The target was the restriction endonuclease subunit S from Escherichia coli.

Target sequence: MKKNQLVTLGKHIDILSGCAFPSSGFNRNNGVPLIRIRDILSGKTETYYEGSYDLKYLIKKGDLLVGMDGDFNREYWKGTDALLNQRVCKITPNPETLDKNFLYHFLQKELDKIHATTDVVTVKHLSVKKIQDIKIRLPSLKEQKRIAAILDKADAIRQKREQAIKLNRPGNPGD

Starting minibinder: MINAESFDLLKALAAAAAKAFSSSDKDDDSGLNPESMELIEEALKYMVRRERRRLRRRRRRRRR

A model of the two together, with the target as the first chain:
């Protein structure tokens, strides 16, 4: 049989762009944490928001986020419940056709391709349409889950090796 | 070009992938098909490439 066909990612995901919350509600320690683009990788935020908000912007641990400026990183949110800022989006795949963890493992390469070809005036910007237009190979849902499980284990090994290097061994200068 | 650390990482990731597959009990009528193995290989190579790129960016930020 031929290779898996490329599918248009936008047909298999929902994308929620974040909200521009009023800066008058920003503070350092009261209210709901506010996710800024710099917080995606760490899962930690130094900004909080007091004020009204639509519950759809409330992000929970495990939600898949993409930064829409700069480096276009994707990552699972690792923190507590927090609000989705306008420079971040949440991607929710249709679980009947696209496994979220499979998408997690293959999305970054596609985002990096967009980044490499994105013109810049001051900072590179990513649009929702560019994400929707990504083409990916989409095996059966069963195979997606098997592939993702294998890649999870590989990524765990990568993380352990990275952590061991950072811990500085006796006689080894730091990185 | 892959340096020694990147090559060691790729080998470790490939070995982990192979072990995960072989300890996968299940009974489906097969192991992974060739297309799925190709996807895994591509993803593993990209993990290494991206890790190397991140290390280069950290080195440049530390220098003036």
């Amino acid at each position: 049989m031929k290779k898996n066909q490329l599918v248009t990612l936008g047909k298999h995901i929902d994308i929620l762009s974040g909200c521009a919350f009023p800066s008058s509600g920003f503070n350092r320690n009261n209210g709901v944490p506010l996710i800024r683009i710099r917080d995606i990788l760490s899962g930690k935020t130094e900004t909080y928001y007091e004020g009204s908000y639509d519950l759809k912007y409330l992000i929970k641990k495990g939600d898949l986020l993409v930064g829409m400026d700069g480096d276009f990183n994707r990552e699972y949110w690792k923190g507590t419940d927090a609000l989705l800022n306008q420079r971040v989006c949440k991607i929710t795949p249709n679980p009947e056709t696209l496994d979220k963890n499979f998408l997690y493992h293959f999305l970054q390469k596609e985002l990096d391709k967009i980044h490499a070809t994105t013109d810049v005036v001051t900072v590179k910007h990513l649009s929702v349409k560019k994400i929707q237009d990504i083409k990916i190979r989409l095996p059966s849902l069963k195979e997606q889950k098997r592939i993702a499980a294998i890649l999870d284990k590989a990524d765990a090994i990568r993380q352990k090796r990275e952590q061991a290097i950072k811990l500085n061994r006796p006689g080894n200068p730091g990185d | 070009m892959i340096n020694a650390e990147s090559f060691d990482l790729l080998k470790a990731l490939a070995a982990a992938a192979a072990k995960a597959f072989s300890s996968s009990d299940k009974d489906d009528d097969s192991g992974l098909n060739p297309e799925s193995m190709e996807l895994i290989e591509e993803a593993l190579k990209y993990m290494v490439r991206r890790e190397r790129r991140r290390l280069r960016r950290r080195r440049r930020r530390r220098r003036r």

All structures and binding changes here were computed by a model rather than measured.

## Trial 1

A16R/E42P/R58N lowered predicted affinity, leaving the starting design as the incumbent. Binder R16 lay against target I157, as alanine had, while the other swaps removed salt bridges to target R137 and E162. Proline may also have strained the binder's second helix.

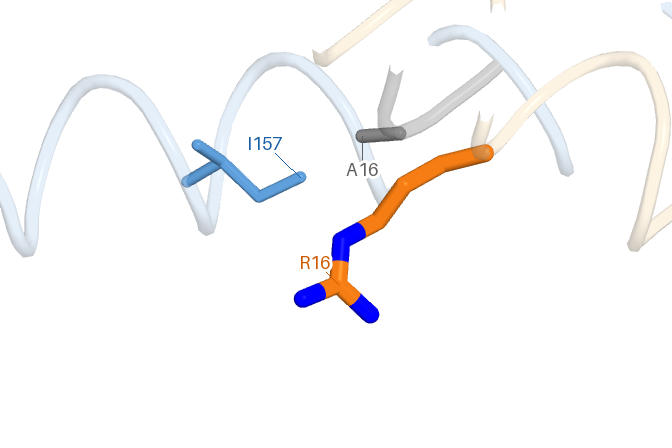
A16R beside target I157, with the old side chain gray, the new one orange and target residues blue. The close-ups each come from a single predicted structure, whose polar contacts are dashed; some don't hold up in repeat predictions, and the text doesn't count them.

## Trial 2

E38D/Y46F/R54K ranked about level with the incumbent and was not kept. The shorter binder D38 lost salt bridges to target K3 and R137. Binder F46 still packed against the target but lacked the hydroxyl that had bonded to its D112. New salt bridges, including binder K54 to target E162, may have compensated.

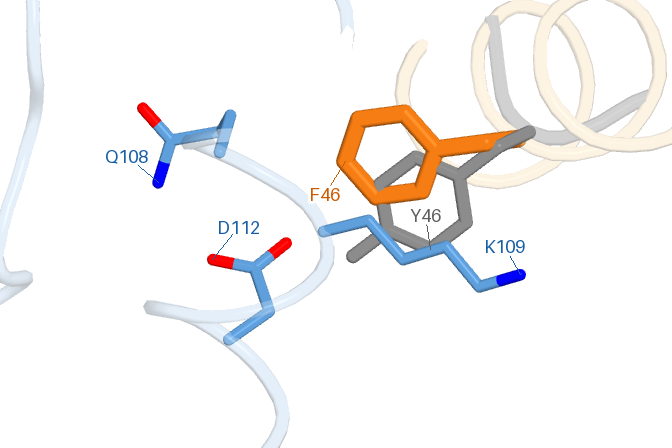
Y46F with target Q108, K109 and D112.

## Trial 3

With S36A/Y46F/M47I, the design was far less likely to bind, by the model. The swaps removed hydroxyls that had bonded to target E143 and D112, and a methionine that had rested on target L151 and D155. The variant could not be placed reliably, so no new contacts could explain the drop.

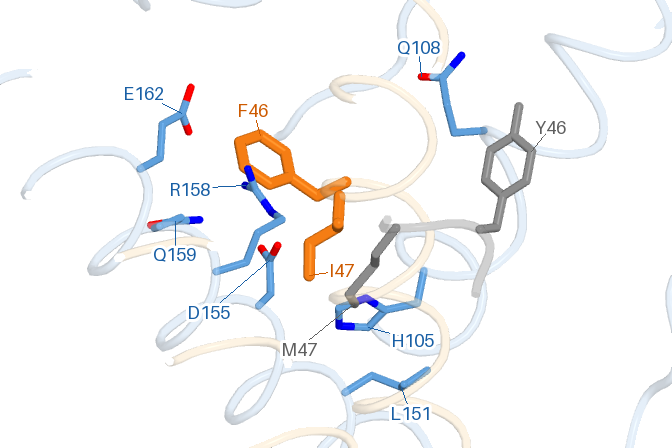
M47I and Y46F laid onto the incumbent's pose, near target Q108, L151, D155 and R158.

## Trial 4

D28S/A43S/R58L left predicted affinity essentially unchanged, and the incumbent stayed. Binder S43 fitted against target F106 and L151 much as alanine had. The other swaps gave up salt bridges to target K142 and E162, suggesting that neither was essential.

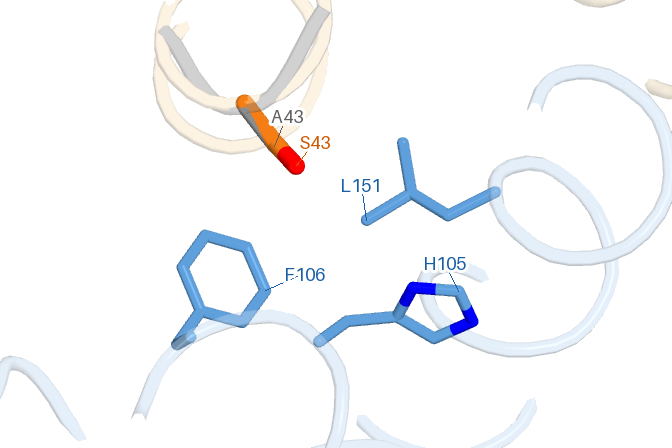
A43S with target H105, F106 and L151.

## Trial 5

L39M/Y46F/E51F improved the modelled interface, and this variant became the incumbent. Binder M39 traded target I147 for F102 within a largely hydrophobic patch. Binder E51 had paired with target R158 but sat near the like-charged E162; phenylalanine instead lay against both and reached target I165. Replacing repulsion with packing plausibly helped, although no swap was tested alone. Binder F46 again contacted target Q108, K109 and D112.

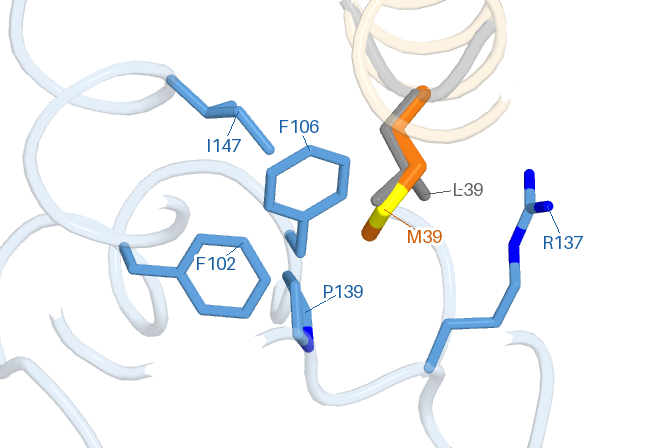
L39M among target F102, F106, R137, P139 and I147.

## Trial 6

E35N/R50S/R58D made little difference to the ranking and was set aside. Binder N35 withdrew from target K3 and N4, the small S50 lost the arginine's contacts with target N73, Q108 and D112, and position 58 lost its bridge to target E162. These polar contacts appeared dispensable here.

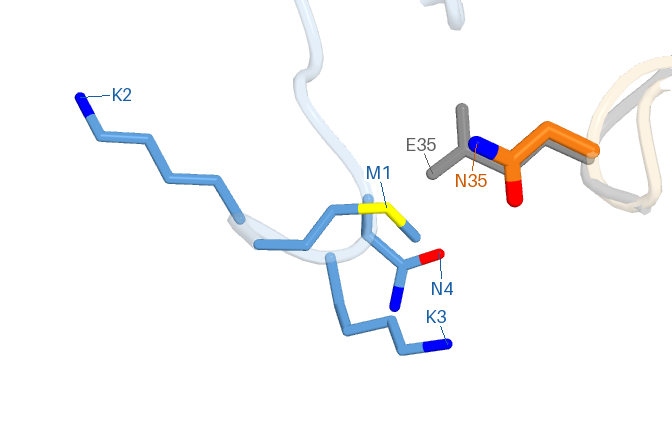
E35N near target K2, K3 and N4.

## Trial 7

The E5D/D8A/A16F variant was predicted to bind more tightly and took over as incumbent. In the binder's first helix, A16 had only grazed target I157, whereas phenylalanine spread across I150, K153, A154 and I157. Binder D5 added a salt bridge to target R169, and position 8 remained marginal. Covering more of the target helix's nonpolar face probably helped, as may the new charge pair.

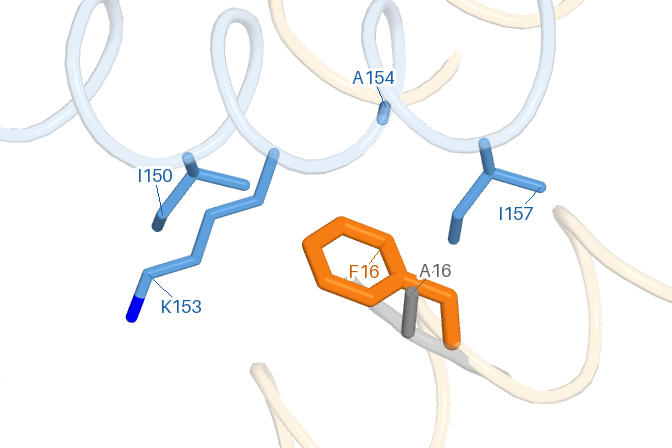
A16F with target I150, K153, A154 and I157.

## Trial 8

N33K/E35H/I40F ranked far worse. Binder I40 had rested on target I147 and I150; the bulkier phenylalanine met I150 and L151 instead, and the binder's loop residue L32 moved from target I150 to I147. The ring may have crowded a closely fitted cluster. Binder K33 stayed peripheral, while H35 leaned on target K3 and N4.

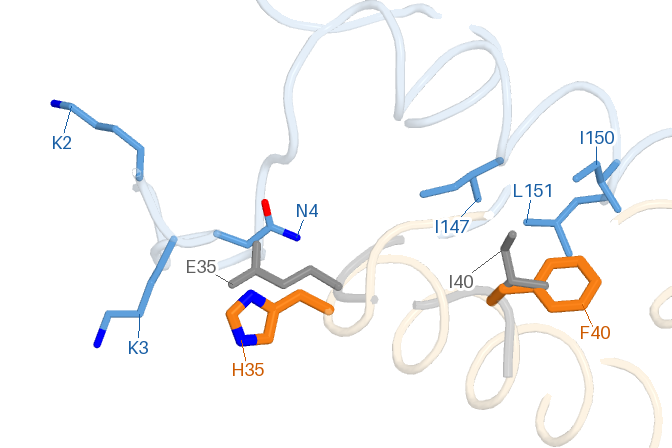
E35H and I40F with target K3, N4, I147, I150 and L151.

## Trial 9

Predicted affinity held steady with S30D/E35M/M47I, which was not carried forward. In the binder's loop, D30 formed salt bridges to target K142 and R146, while its neighbour D29 lost a backbone hydrogen bond to the same lysine. Binder M35 reached target P139, and position 47 exchanged target A154 and D155 for R158. Gains and losses may have cancelled.

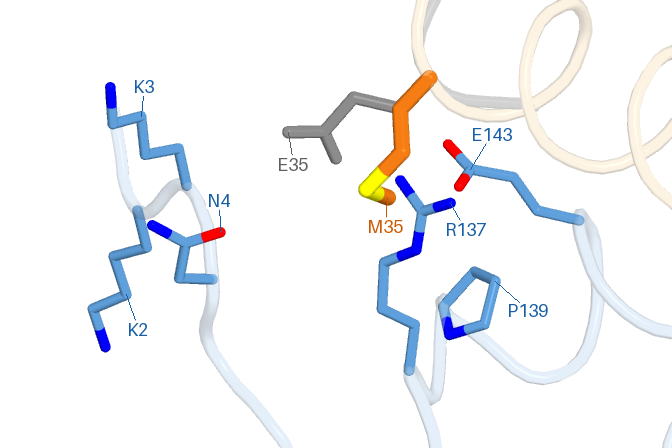
E35M near target K3, N4, R137 and P139.

## Trial 10

Under L9V/L32K/R57W, the modelled interface deteriorated sharply. Binder L32 had nestled against target R146 and I150, but lysine found no lasting partner, perhaps because its charge suited neither neighbour. Binder V9 no longer reached target R158, and W57 lost the bridge to target D71. Any of these losses could have contributed.

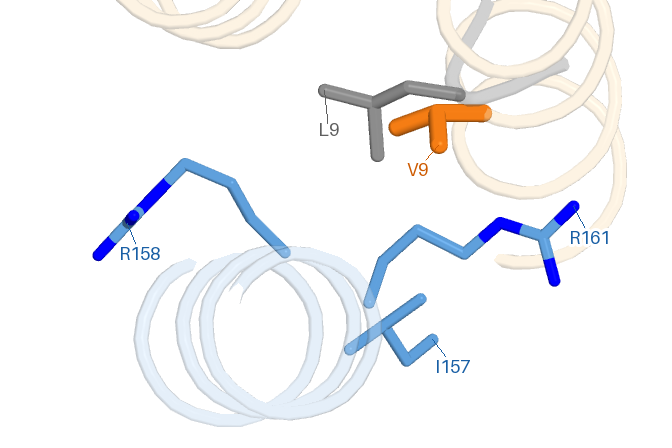
L9V with target I157, R158 and R161.

## Trial 11

A12E/D27Q/E38D was about as likely to bind as the incumbent, by the model, and was not adopted. Binder E12 gained packing against target I157 and a salt bridge to R161, while shortening binder E38 cost its bridge to target R137. One charge pair may have offset the other. Binder position 27 stayed off the interface.

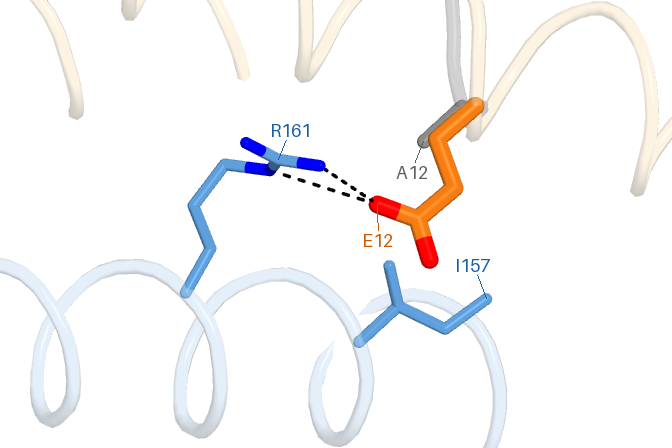
A12E beside target I157 and R161.

## Trial 12

P34E/M47I/R58E left the ranking about the same and the incumbent in place. Binder I47 again contacted target R158 instead of A154 and D155, apparently a tolerable exchange. Reversing the charge at binder position 58 broke a bridge to target D175, and position 34 had no stable contact before or after.

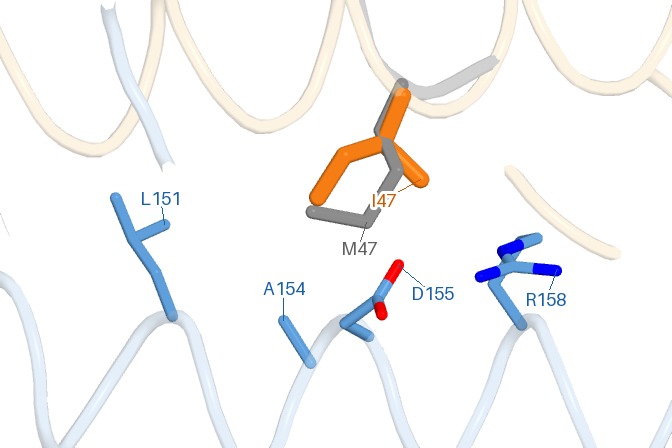
M47I with target L151, A154, D155 and R158.

## Trial 13

S30W/I40L/R62N gave much lower predicted affinity. Like phenylalanine before it, binder L40 contacted target L151 instead of I147. Binder L32 again left target I150, which the new W30 now touched, and binder N62 lost the arginine's contacts with target N172 and D175. The repeated rearrangement suggested that isoleucine's shape mattered at position 40, though tryptophan could also have displaced the loop.

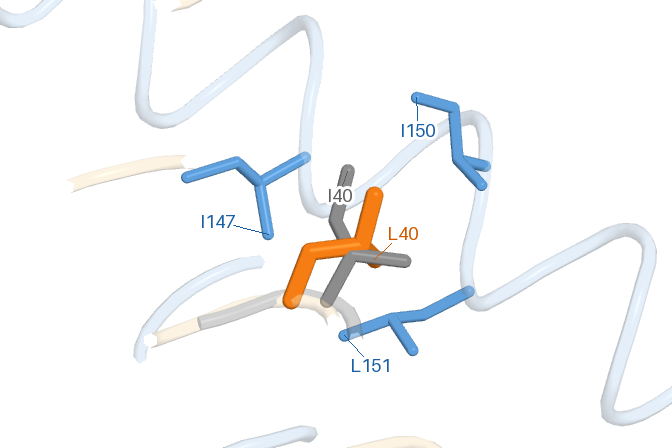
I40L with target I147, I150 and L151.

## Trial 14

The L9V/R50H/R54E variant was predicted to bind far more weakly. Binder V9 only brushed target R158 and R161, where leucine had packed. Binder H50 lost hydrogen bonds to target N73 and Q108, and E54 replaced the partner of target E162 with a like charge. Since R50 had been expendable in trial 6, and L9V had now featured in two large drops, valine or the charge reversal seemed the likelier cause.

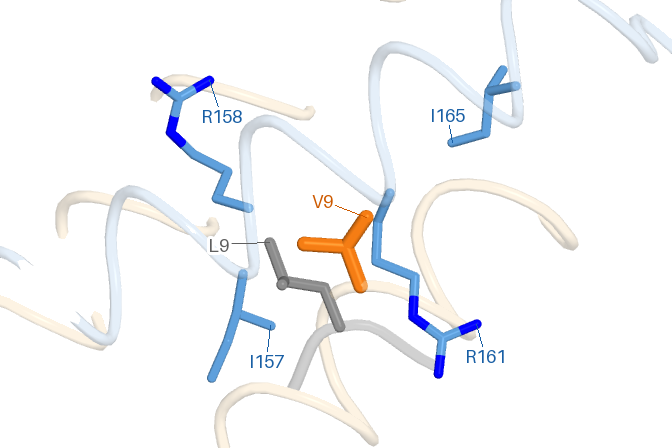
L9V near target I157, R158, R161 and I165.

## Trial 15

F16I/R54H/L55Y ranked worse than the incumbent. Binder I16 kept most of the ring's contacts but fell short of target I150, and binder H54 lost the bridge to target E162. A new hydrogen bond from binder Y55 to target R169 apparently could not make up the difference.

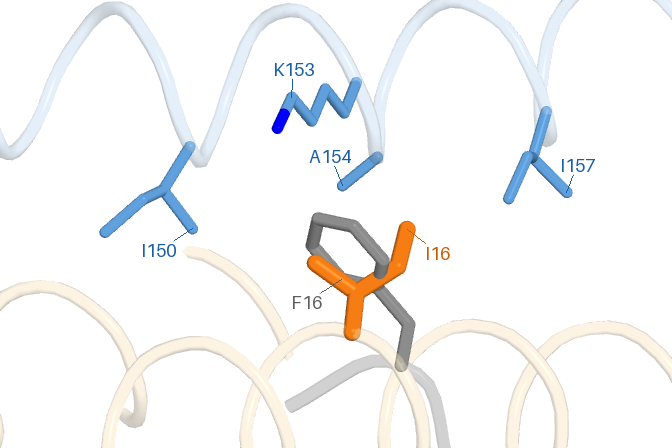
F16I with target I150, K153, A154 and I157.

## Trial 16

Predicted affinity fell steeply with L13V/S36Y/R58F. The small binder S36 had hydrogen-bonded to target E143; tyrosine lost that bond and extended to target P139. The binder shifted as a whole, possibly to accommodate the ring. Binder V13 also lost target A154, and position 58 traded its bridge to target D175 for packing against K166.

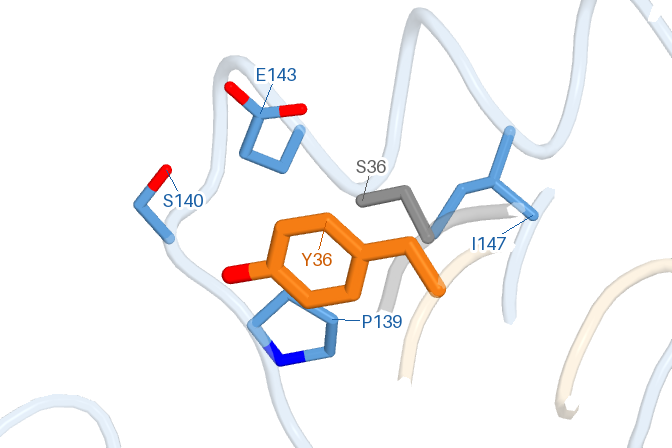
S36Y among target P139, S140, E143 and I147.

## Trial 17

S36A/R54I/R61A left the modelled interface about as good as before, so the incumbent remained. Binder A36 stayed against target I147 without bonding to E143, suggesting that small size mattered more than the hydroxyl. Binder I54 lost the bridge to target E162, and position 61 had no steady partner. Each swap from trial 3 had now been tolerated elsewhere, so that drop may have reflected their combination or the earlier background.

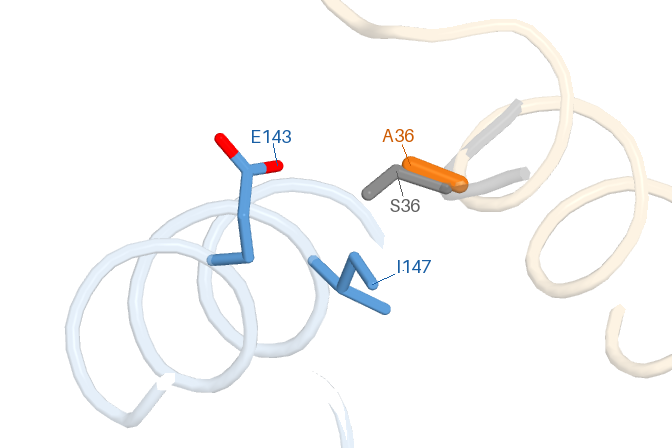
S36A beside target E143 and I147.

## Trial 18

A12Q/E38Q/M39I brought no clear change in predicted affinity and was not kept. Binder I39 exchanged target F102 for I147, restoring the contacts of the original leucine. Binder Q38 lost the salt bridge to target R137, perhaps balanced by a hydrogen bond from binder Q12 to target R161.

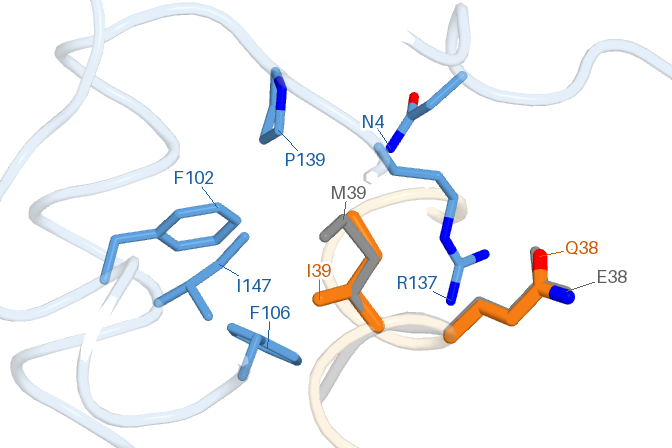
M39I and E38Q with target F102, F106, R137, P139 and I147.

## The resulting design

The best design was the incumbent from trial 7, carrying L39M/Y46F/E51F and E5D/D8A/A16F. It ranked far better than the start, and its interface was predicted with confidence.

Final sequence: MINADSFALLKALAAFAAKAFSSSDKDDDSGLNPESMEMIEEALKFMVRRFRRRLRRRRRRRRR

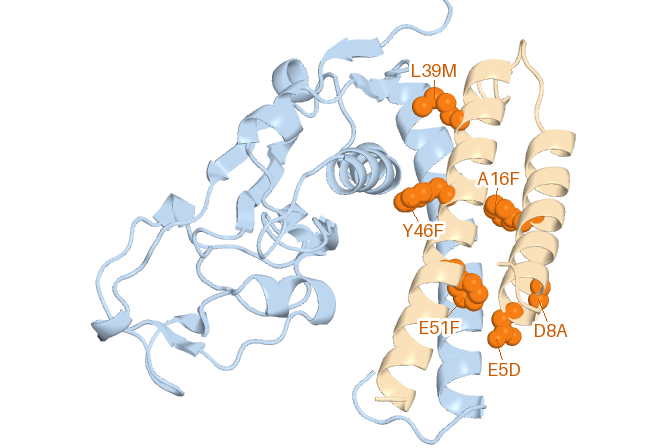
The final complex, with the target pale blue, the binder pale orange and side chains that differ from the start as orange spheres.

## What the predictions favored

The predictions favored nonpolar coverage of the target helix running from I147 to I165. On the binder, that meant phenylalanines at 16 and 51, leucines at 9, 13 and 32, and isoleucine at 40, although these preferences were inferred from grouped swaps. Binder position 39 suited a hydrophobic side chain near target F106 and P139, and position 36 a small one, serine or alanine.

Polar contacts from binder positions 38, 50, 54 and 58 could be given up in some combinations, and extra salt bridges did not reliably help. The changes to avoid, by the model, were bulk at 36, replacing I40, shortening L9, a charge at 32 and probably proline within the second helix.